# Reading an antibody interface with a Rhizobiaceae mobile element protein

The target is a mobile element protein from Rhizobiaceae, possibly a single domain of it: MEAVTLVLTVCLLSAPERCQEEILRLEDTGSVTQCMFRSVMYIAAWSEQHPALRVKKWHCKLPDIGRTI

The starting binder is an antibody Fv: VH: QVQLQESGPGLVKPSETLSLTCTVSGFSVSTSSVHWVRQAPGKGLEWLGVILKSIIKIYNTPFTSRLTISVDTSKNQFSLKLSSVTAADTAVYYCARTERGAFDHWGQGTLVTVSS VL: EIVLTQSPDFQSVTPKEKVTITCRASQSVRGQLHWYQQKPDQSPKLLIKHASTLESGIPSRFSGSGSGTDFTLTINSLEAEDAATYYCQQNFSRLKTFGQGTKLEIK

In silico complex, binder last:
Amino acid sequence: MEAVTLVLTVCLLSAPERCQEEILRLEDTGSVTQCMFRSVMYIAAWSEQHPALRVKKWHCKLPDIGRTI
Amino acid sequence: QVQLQESGPGLVKPSETLSLTCTVSGFSVSTSSVHWVRQAPGKGLEWLGVILKSIIKIYNTPFTSRLTISVDTSKNQFSLKLSSVTAADTAVYYCARTERGAFDHWGQGTLVTVSS
Amino acid sequence: EIVLTQSPDFQSVTPKEKVTITCRASQSVRGQLHWYQQKPDQSPKLLIKHASTLESGIPSRFSGSGSGTDFTLTINSLEAEDAATYYCQQNFSRLKTFGQGTKLEIK
């Protein structure tokens, strides 16, 4: 079964216009709907361990062949 | 008091799977982030991956196809499996906790030797 | 990947001298840089967190400074027990990295 992907846009706290994407595979999450439902917990866990960064926006998706291969 | 302790077989044959357990006490795995780090003999520290608050798994890029990290929150145990090992995987393996990104507590480490 | 390069790789030092170890990051890590001490056959021990904050229980002769890409660990008056290997580590990105290490020996 393909793993759901959580895509975060993370920006510097010290320079909020400077952002990048982070891509996380969620092995224990079986659907995009479940990922969206749990998303606040995922963002909180990420942010606690990365105090210089802030999650500006995010989305869940299924991986596809066309981009990340 | 916070403690982490690695355990597992010290000898693994090439091409097989290395399996380790990290048993923790003094904190709950569901509220903490625990990493695996290794150190080949005479070499530096190499980060393998983490489970952030038992929810998000992140693996270092070279290991994404061979490494599985898991947790049993009811037993306060973390597990590492590294498949298809070679001599290059011989190392002391540590589990370690982070707070705001700093590794504030480390296990004692366990040596795993990959040899025929 | 953020590469951390320490300098020097090795230093032989006399007790009571001031020792300075540097860590240079390949891109800014915004103060998310930590220092560890590892003695032979022991686990690493956290010394300095977030560039300059001394961990509880660590002697005040240790200090850290820097931000961005250039960081320094200082041992103000070296003691014999400080003979060890020292590592920097960044936590700016999701993929954590360590410096290659700096070994201090007593002359």

The site centres on a target helix bearing M41, Y42, A45, W46, E48 and Q49, followed by a loop of H50, P51 and A52. Strands contribute L12, E22, L24 and L53, and another loop adds the acidic E27 and D28. Binder residues are marked VH or VL throughout, and numbering is sequential along each chain.

All structures and binding effects described here are computed predictions, not measurements. Each round tests one or more swaps on the parent, the best design so far.

## Round 1: VH T98A/VL Q32E/VL K96Y

With VH T98A/VL Q32E/VL K96Y, the binder is predicted to fall far short of the parent. In the parent, VH T98 and VL K96 hydrogen-bond to target Q49 and H50 respectively, while VL Q32 rests against P51 and A52. The variant cannot be placed reliably on the target, so its contacts are unknown and no single swap can be blamed. The parent stays.

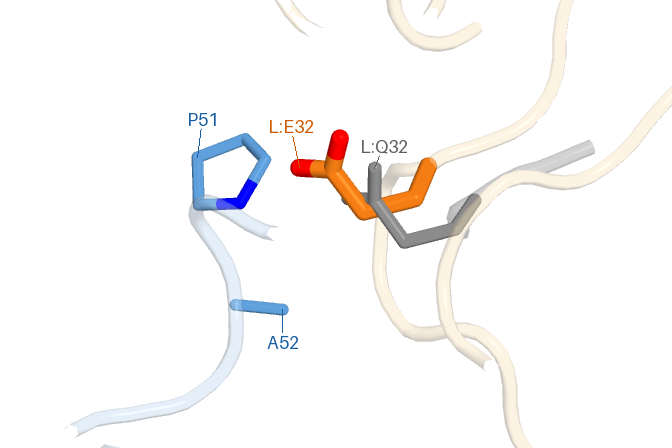
VL Q32E beside target P51 and A52, with the old side chain gray, the new one orange and target residues blue. The close-ups each come from a single predicted structure, whose polar contacts are dashed; the text counts only contacts that most of the models share.

## Round 2: VH L52V/VH I55S/VL R94Y

VH L52V/VH I55S/VL R94Y greatly weakens predicted binding. The VH swaps shrink hydrophobic side chains that cover target A45, Q49, M41 and Y42, and the VL swap removes the charge that pairs with E22. Any of these could matter, but there is no dependable model of the complex to consult. The set is dropped.

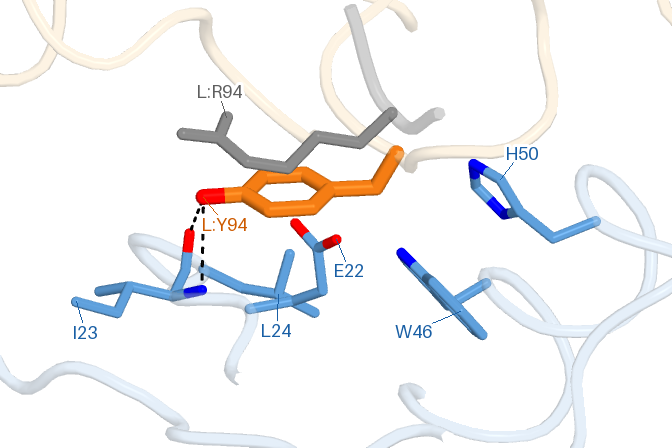
VL R94Y near target E22, L24, W46 and H50.

## Round 3: VL R94T

The predicted effect of VL R94T on binding is strongly positive. The CDR-L3 arginine forms a salt bridge with target E22 and leans on W46. Threonine hydrogen-bonds to both, and its backbone also bonds to E22. A short polar residue apparently fits here better than a long charged one.

Elsewhere, VH K53 gains a salt bridge to E48 and VH G101 a backbone bond to Q49, while VH L52 leaves Q49 and VH R100 loses its backbone bond to E48. This variant becomes the parent.

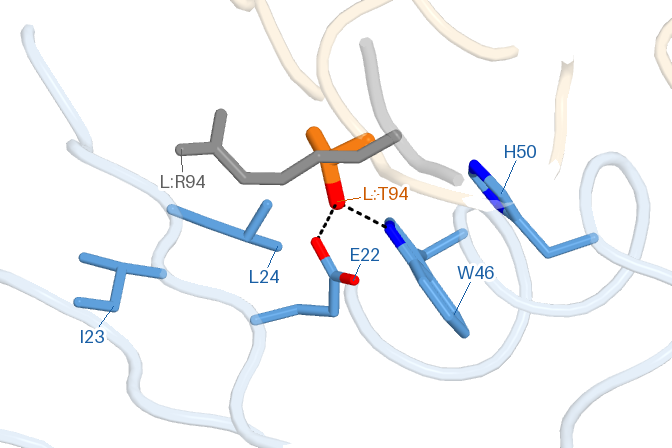
VL R94T near target E22, L24, W46 and H50.

## Round 4: VL T94H

Carrying VL T94H, the binder is expected to underperform the parent by a wide margin. No trustworthy bound arrangement emerges. The imidazole ring is plausibly too bulky to reproduce threonine's close hydrogen bonds with target E22 and W46, which agrees with arginine's poorer showing. VL T94 is kept.

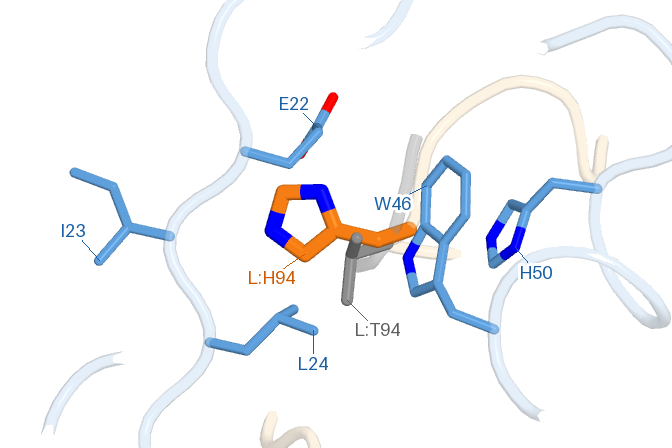
VL T94H near target E22, L24, W46 and H50.

## Round 5: VH I56L

VH I56L improves predicted binding. In the parent, this CDR-H2 isoleucine touches target Y42. Leucine reaches L24 as well, and neighbouring VH I55 picks up A45. Moving the branch point one carbon outward probably lets the same hydrophobic volume fit better between the target's strand and helix. The swap is carried forward.

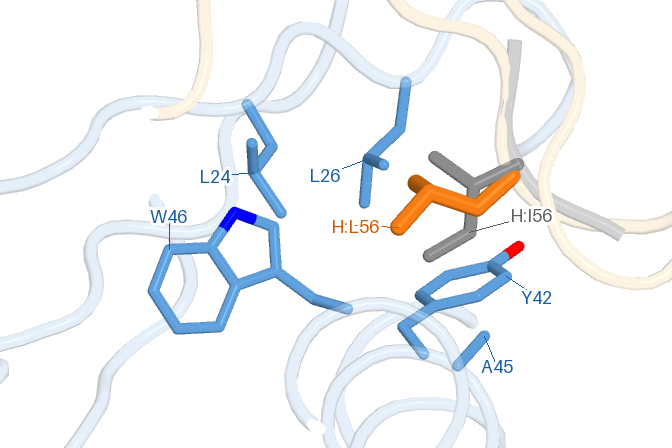
VH I56L among target L24, L26, Y42, A45 and W46.

## Round 6: VH E99V/VH R100M/VL R30I

The computed effect of VH E99V/VH R100M/VL R30I on binding is neutral. VH V99 only grazes target Q49, as the glutamate does, and VH M100 keeps the contact with P51. VL I30 still meets L12 and removes a positive charge near target R18.

That relief may be offset by losses in CDR-H2, where VH I55 leaves A45, VH L56 leaves L24 and VH K57 loses its salt bridge to E27. The parent is unchanged.

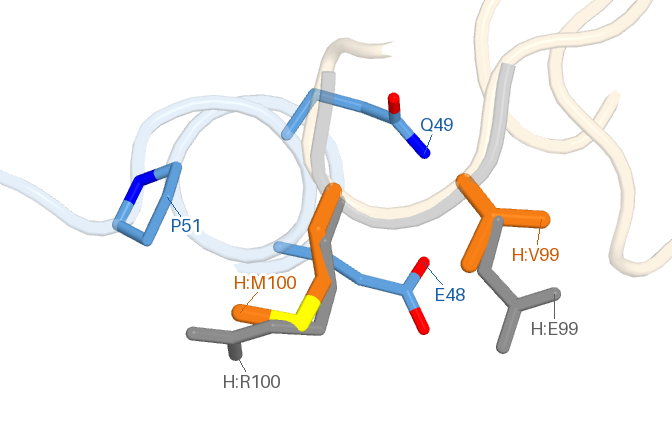
VH E99V/R100M beside target E48, Q49 and P51.

## Round 7: VH T98H

The VH T98H binder is predicted to underperform the parent. Histidine preserves the hydrogen bond from CDR-H3 to target Q49, but its surroundings shift. VH S33 trades packing for a hydrogen bond at Q49, and VH L52 and VH L56 gain Q49 and W46 respectively. Meanwhile VH I55 loses A45, and the VH K57 bridge to E27 breaks. The ring may demand more room than is available, and threonine stays.

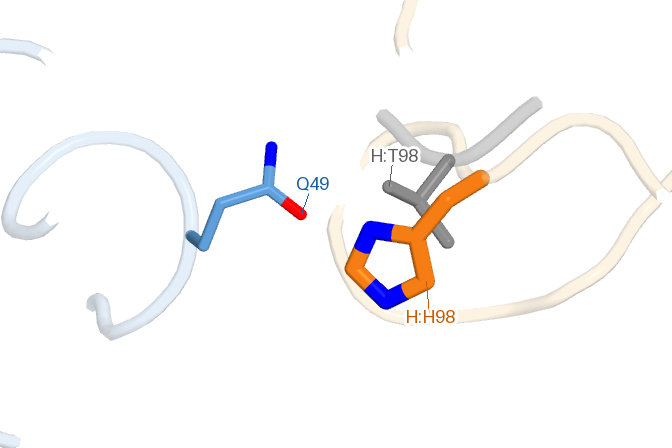
VH T98H beside target Q49.

## Round 8: VL R30Y

VL R30Y has essentially no effect on predicted binding. Tyrosine in CDR-L1 maintains the contact with target L12 and removes the like-charge pairing with R18. However, VH I58 loses L24, VL Q32 loses P51 and VL F92 loses L12, which may cancel any benefit. The parent stands.

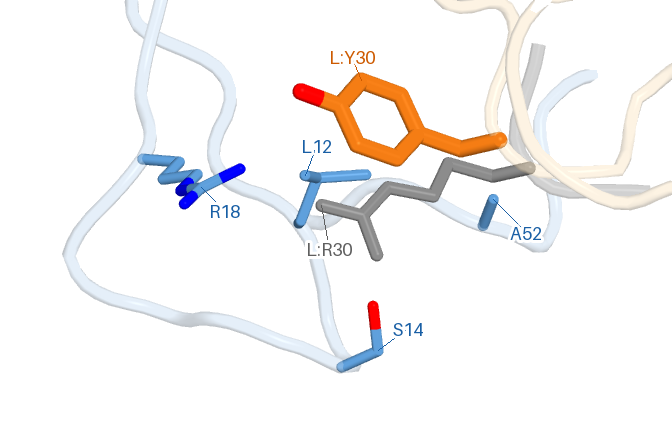
VL R30Y near target L12, S14, R18 and A52.

## Round 9: VH T98S

The modelled effect of VH T98S on binding is neutral. Serine keeps the hydrogen bond to target Q49, and VH L52 regains contact with that residue. Threonine's methyl group thus seems dispensable when a small hydroxyl side chain remains. The swap is not adopted.

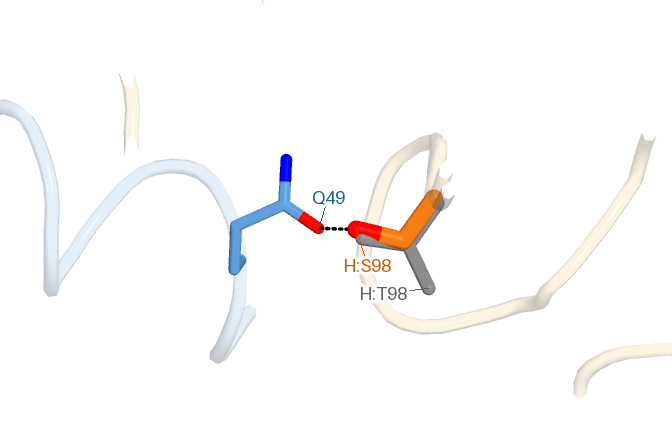
VH T98S beside target Q49.

## Round 10: VH L52Y/VL R30Y/VL K96F

With VH L52Y/VL R30Y/VL K96F, the binder is predicted to outperform the parent. VH L52 touches target A45 and W46, whereas tyrosine extends over Q49 and H50 too and hydrogen-bonds to H50. VL F96 replaces lysine's hydrogen bond to H50 with packing, and VL Y30 stays against L12. VH S33 and the VH R100 backbone gain bonds to Q49, and VH L56 reaches W46, although VH I55 loses A45.

Since VL R30Y alone is neutral, the aromatic rings around H50 are the likelier source of the gain, but neither is tested separately. All three swaps enter the parent.

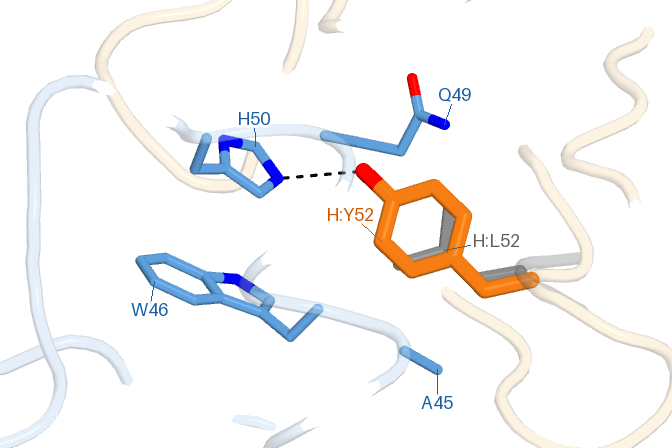
VH L52Y against target A45, W46, Q49 and H50.

## Round 11: VH T98Q

VH T98Q sharply weakens predicted binding. Glutamine still hydrogen-bonds to target Q49 and also presses against it, but VH S33 loses its hold on Q49 and VH Y52 leaves A45. As with histidine, a larger residue seems to keep its own bond at its neighbours' expense. The parent retains threonine.

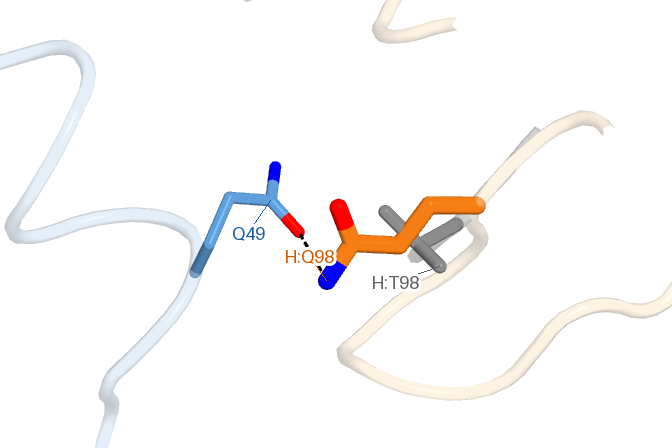
VH T98Q beside target Q49.

## Round 12: VL S93G

The expected effect of VL S93G on binding is neutral. This CDR-L3 position bonds to target H50 through its backbone, which glycine can also do. VH I58 loses contact with L24 at no evident cost. Serine remains in the parent.

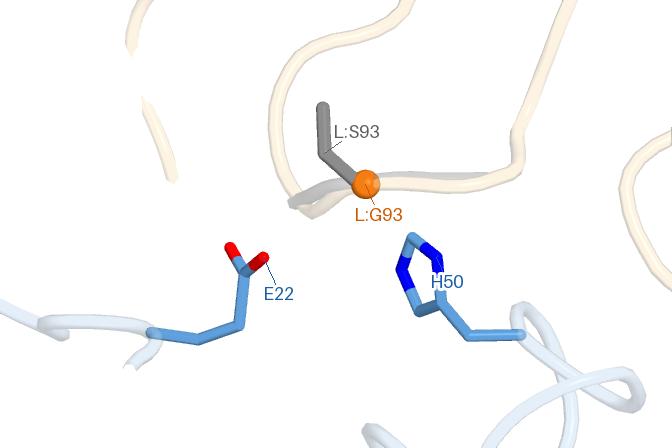
VL S93G near target E22 and H50.

## Round 13: VH S33N

The VH S33N binder is predicted to perform like the parent. In CDR-H1, asparagine still lies against target Q49 but redirects the hydrogen bond to E48. That new bond may compensate as VH K53 loses its packing with E48 and VH R100 its backbone bond to Q49. The swap is left out.

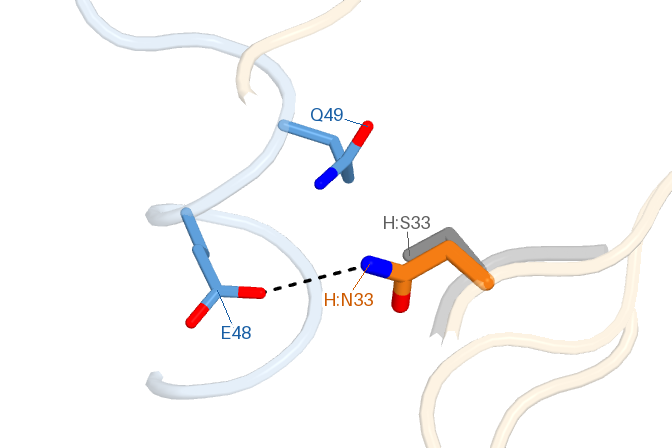
VH S33N beside target E48 and Q49.

## Round 14: VL Q32E

VL Q32E leaves predicted binding about the same. Glutamate is shaped much like glutamine and sits against target P51 and A52 just as it does. This suggests that the other two swaps drive the loss in round 1, although the parent there is different. Glutamine stays.

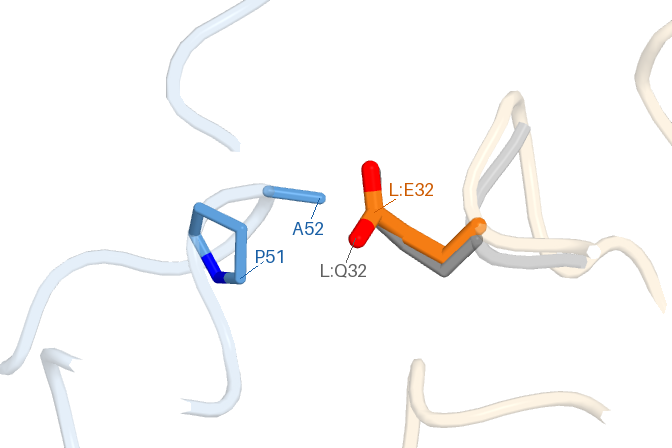
VL Q32E beside target P51 and A52.

## Round 15: VH S33E

The predicted effect of VH S33E on binding is negative. Glutamate retains the hydrogen bond and packing with target Q49, but brings a negative charge close to E48. VH Y52 loses its bond to H50, VH K53 its packing with E48 and VH I58 its contact with L24, while VL F92 gains Q20. Because neutral asparagine is tolerated, repulsion is a reasonable explanation, though extra length may contribute. The swap is discarded.

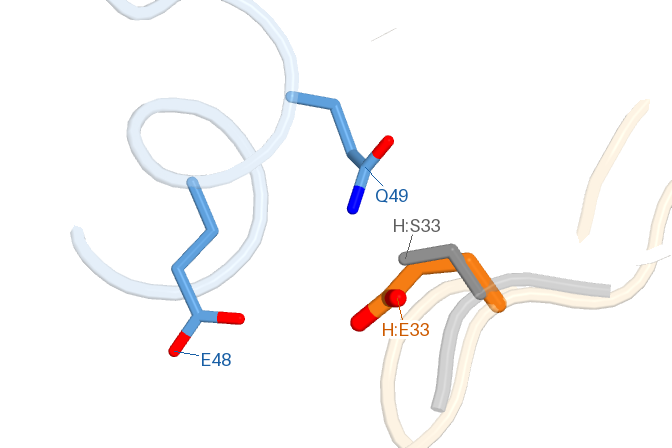
VH S33E beside target E48 and Q49.

## Round 16: VH K53R

With VH K53R, the binder is expected to match the parent. Both side chains lie along target A45 and E48 and form a salt bridge with E48, so either long, positive residue appears to serve. Lysine is retained.

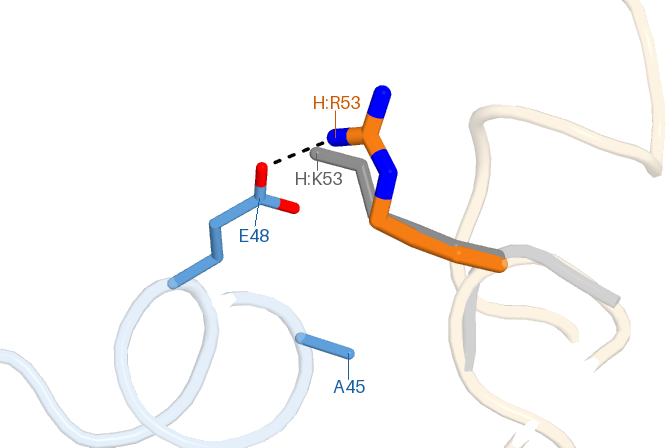
VH K53R beside target A45 and E48.

## Round 17: VH E99Y/VH R100I/VL Q32Y

VH E99Y/VH R100I/VL Q32Y weakens computed binding. VH Y99 remains marginal to target Q49, and VL Y32 keeps P51 and A52. VH I100 still meets P51 but lacks the backbone bond to Q49. That bond also disappears without penalty in round 13, so the contacts do not fully explain this result. The parent stays.

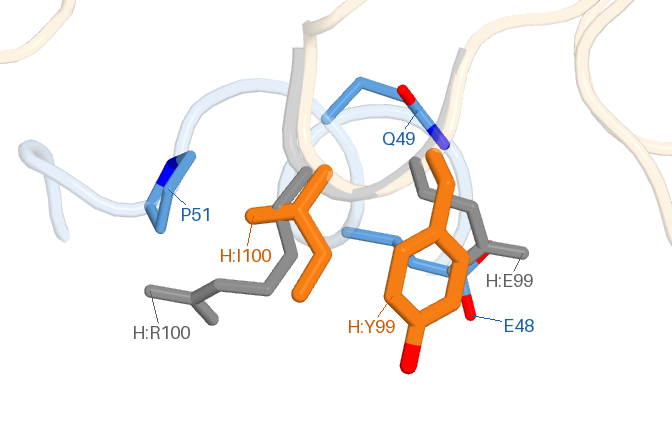
VH E99Y/R100I beside target E48, Q49 and P51.

## Round 18: VL Y30I/Q32W/S93Q

The modelled effect of VL Y30I/Q32W/S93Q on binding is neutral. Each new residue inherits its predecessor's contacts: VL I30 with target L12, VL W32 with P51 and A52, and the VL Q93 backbone with H50. VH R100 again loses its backbone bond to Q49. Tolerance of tryptophan hints that the VH swaps matter more than VL Q32Y in round 17. The set is not carried forward.

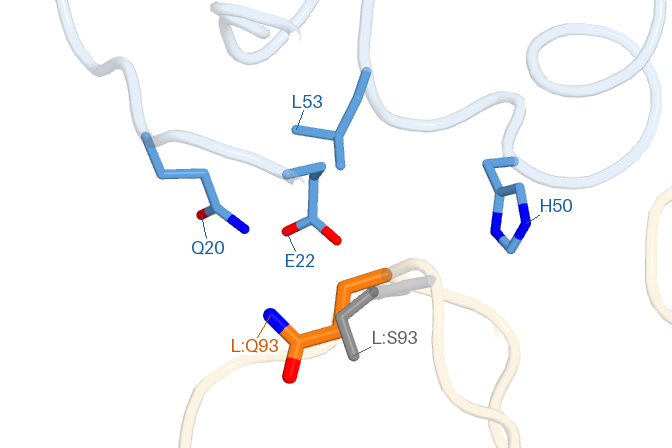
VL S93Q near target Q20, E22, H50 and L53.

## The best design

The round 10 variant ranks highest and is predicted to bind far better than the start. It carries VH L52Y/I56L and VL R30Y/R94T/K96F, and its interface is modelled with confidence.

Its sequence is: VH: QVQLQESGPGLVKPSETLSLTCTVSGFSVSTSSVHWVRQAPGKGLEWLGVIYKSILKIYNTPFTSRLTISVDTSKNQFSLKLSSVTAADTAVYYCARTERGAFDHWGQGTLVTVSS VL: EIVLTQSPDFQSVTPKEKVTITCRASQSVYGQLHWYQQKPDQSPKLLIKHASTLESGIPSRFSGSGSGTDFTLTINSLEAEDAATYYCQQNFSTLFTFGQGTKLEIK

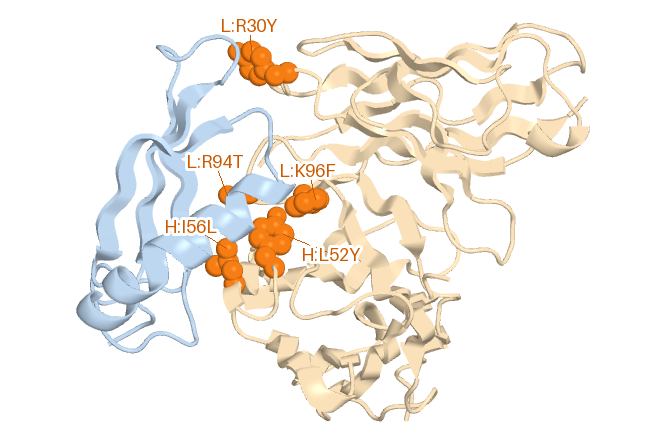
The whole final complex, with the target pale blue, the binder pale orange and side chains that differ from the start as orange spheres.

## What this target wants

The predictions favor a binder that closely surrounds target Q49 and H50. Q49 suits small polar partners: threonine or serine at VH 98, and serine or asparagine at VH 33. Around H50, the favored combination is tyrosine at VH 52 with phenylalanine at VL 96, supported by backbone bonds from CDR-L3. The clearest single gain comes from threonine at VL 94, which hydrogen-bonds to E22 and W46.

Beyond that centre, leucine at VH 56 suits the hydrophobic patch of L24, Y42 and W46, and lysine or arginine at VH 53 pairs with E48. VH I55, VH K57, VH Y59 and VL F92 also make contacts, though none is varied alone. VL 30, VL 32 and VL 93 accept quite different side chains.

The predictions argue against long or bulky residues at VL 94 and VH 98, glutamate at VH 33 beside target E48, and the combination VH E99Y/VH R100I/VL Q32Y. A swap that keeps its own hydrogen bond can still lower predicted binding, so each side chain needs to be judged together with its neighbours.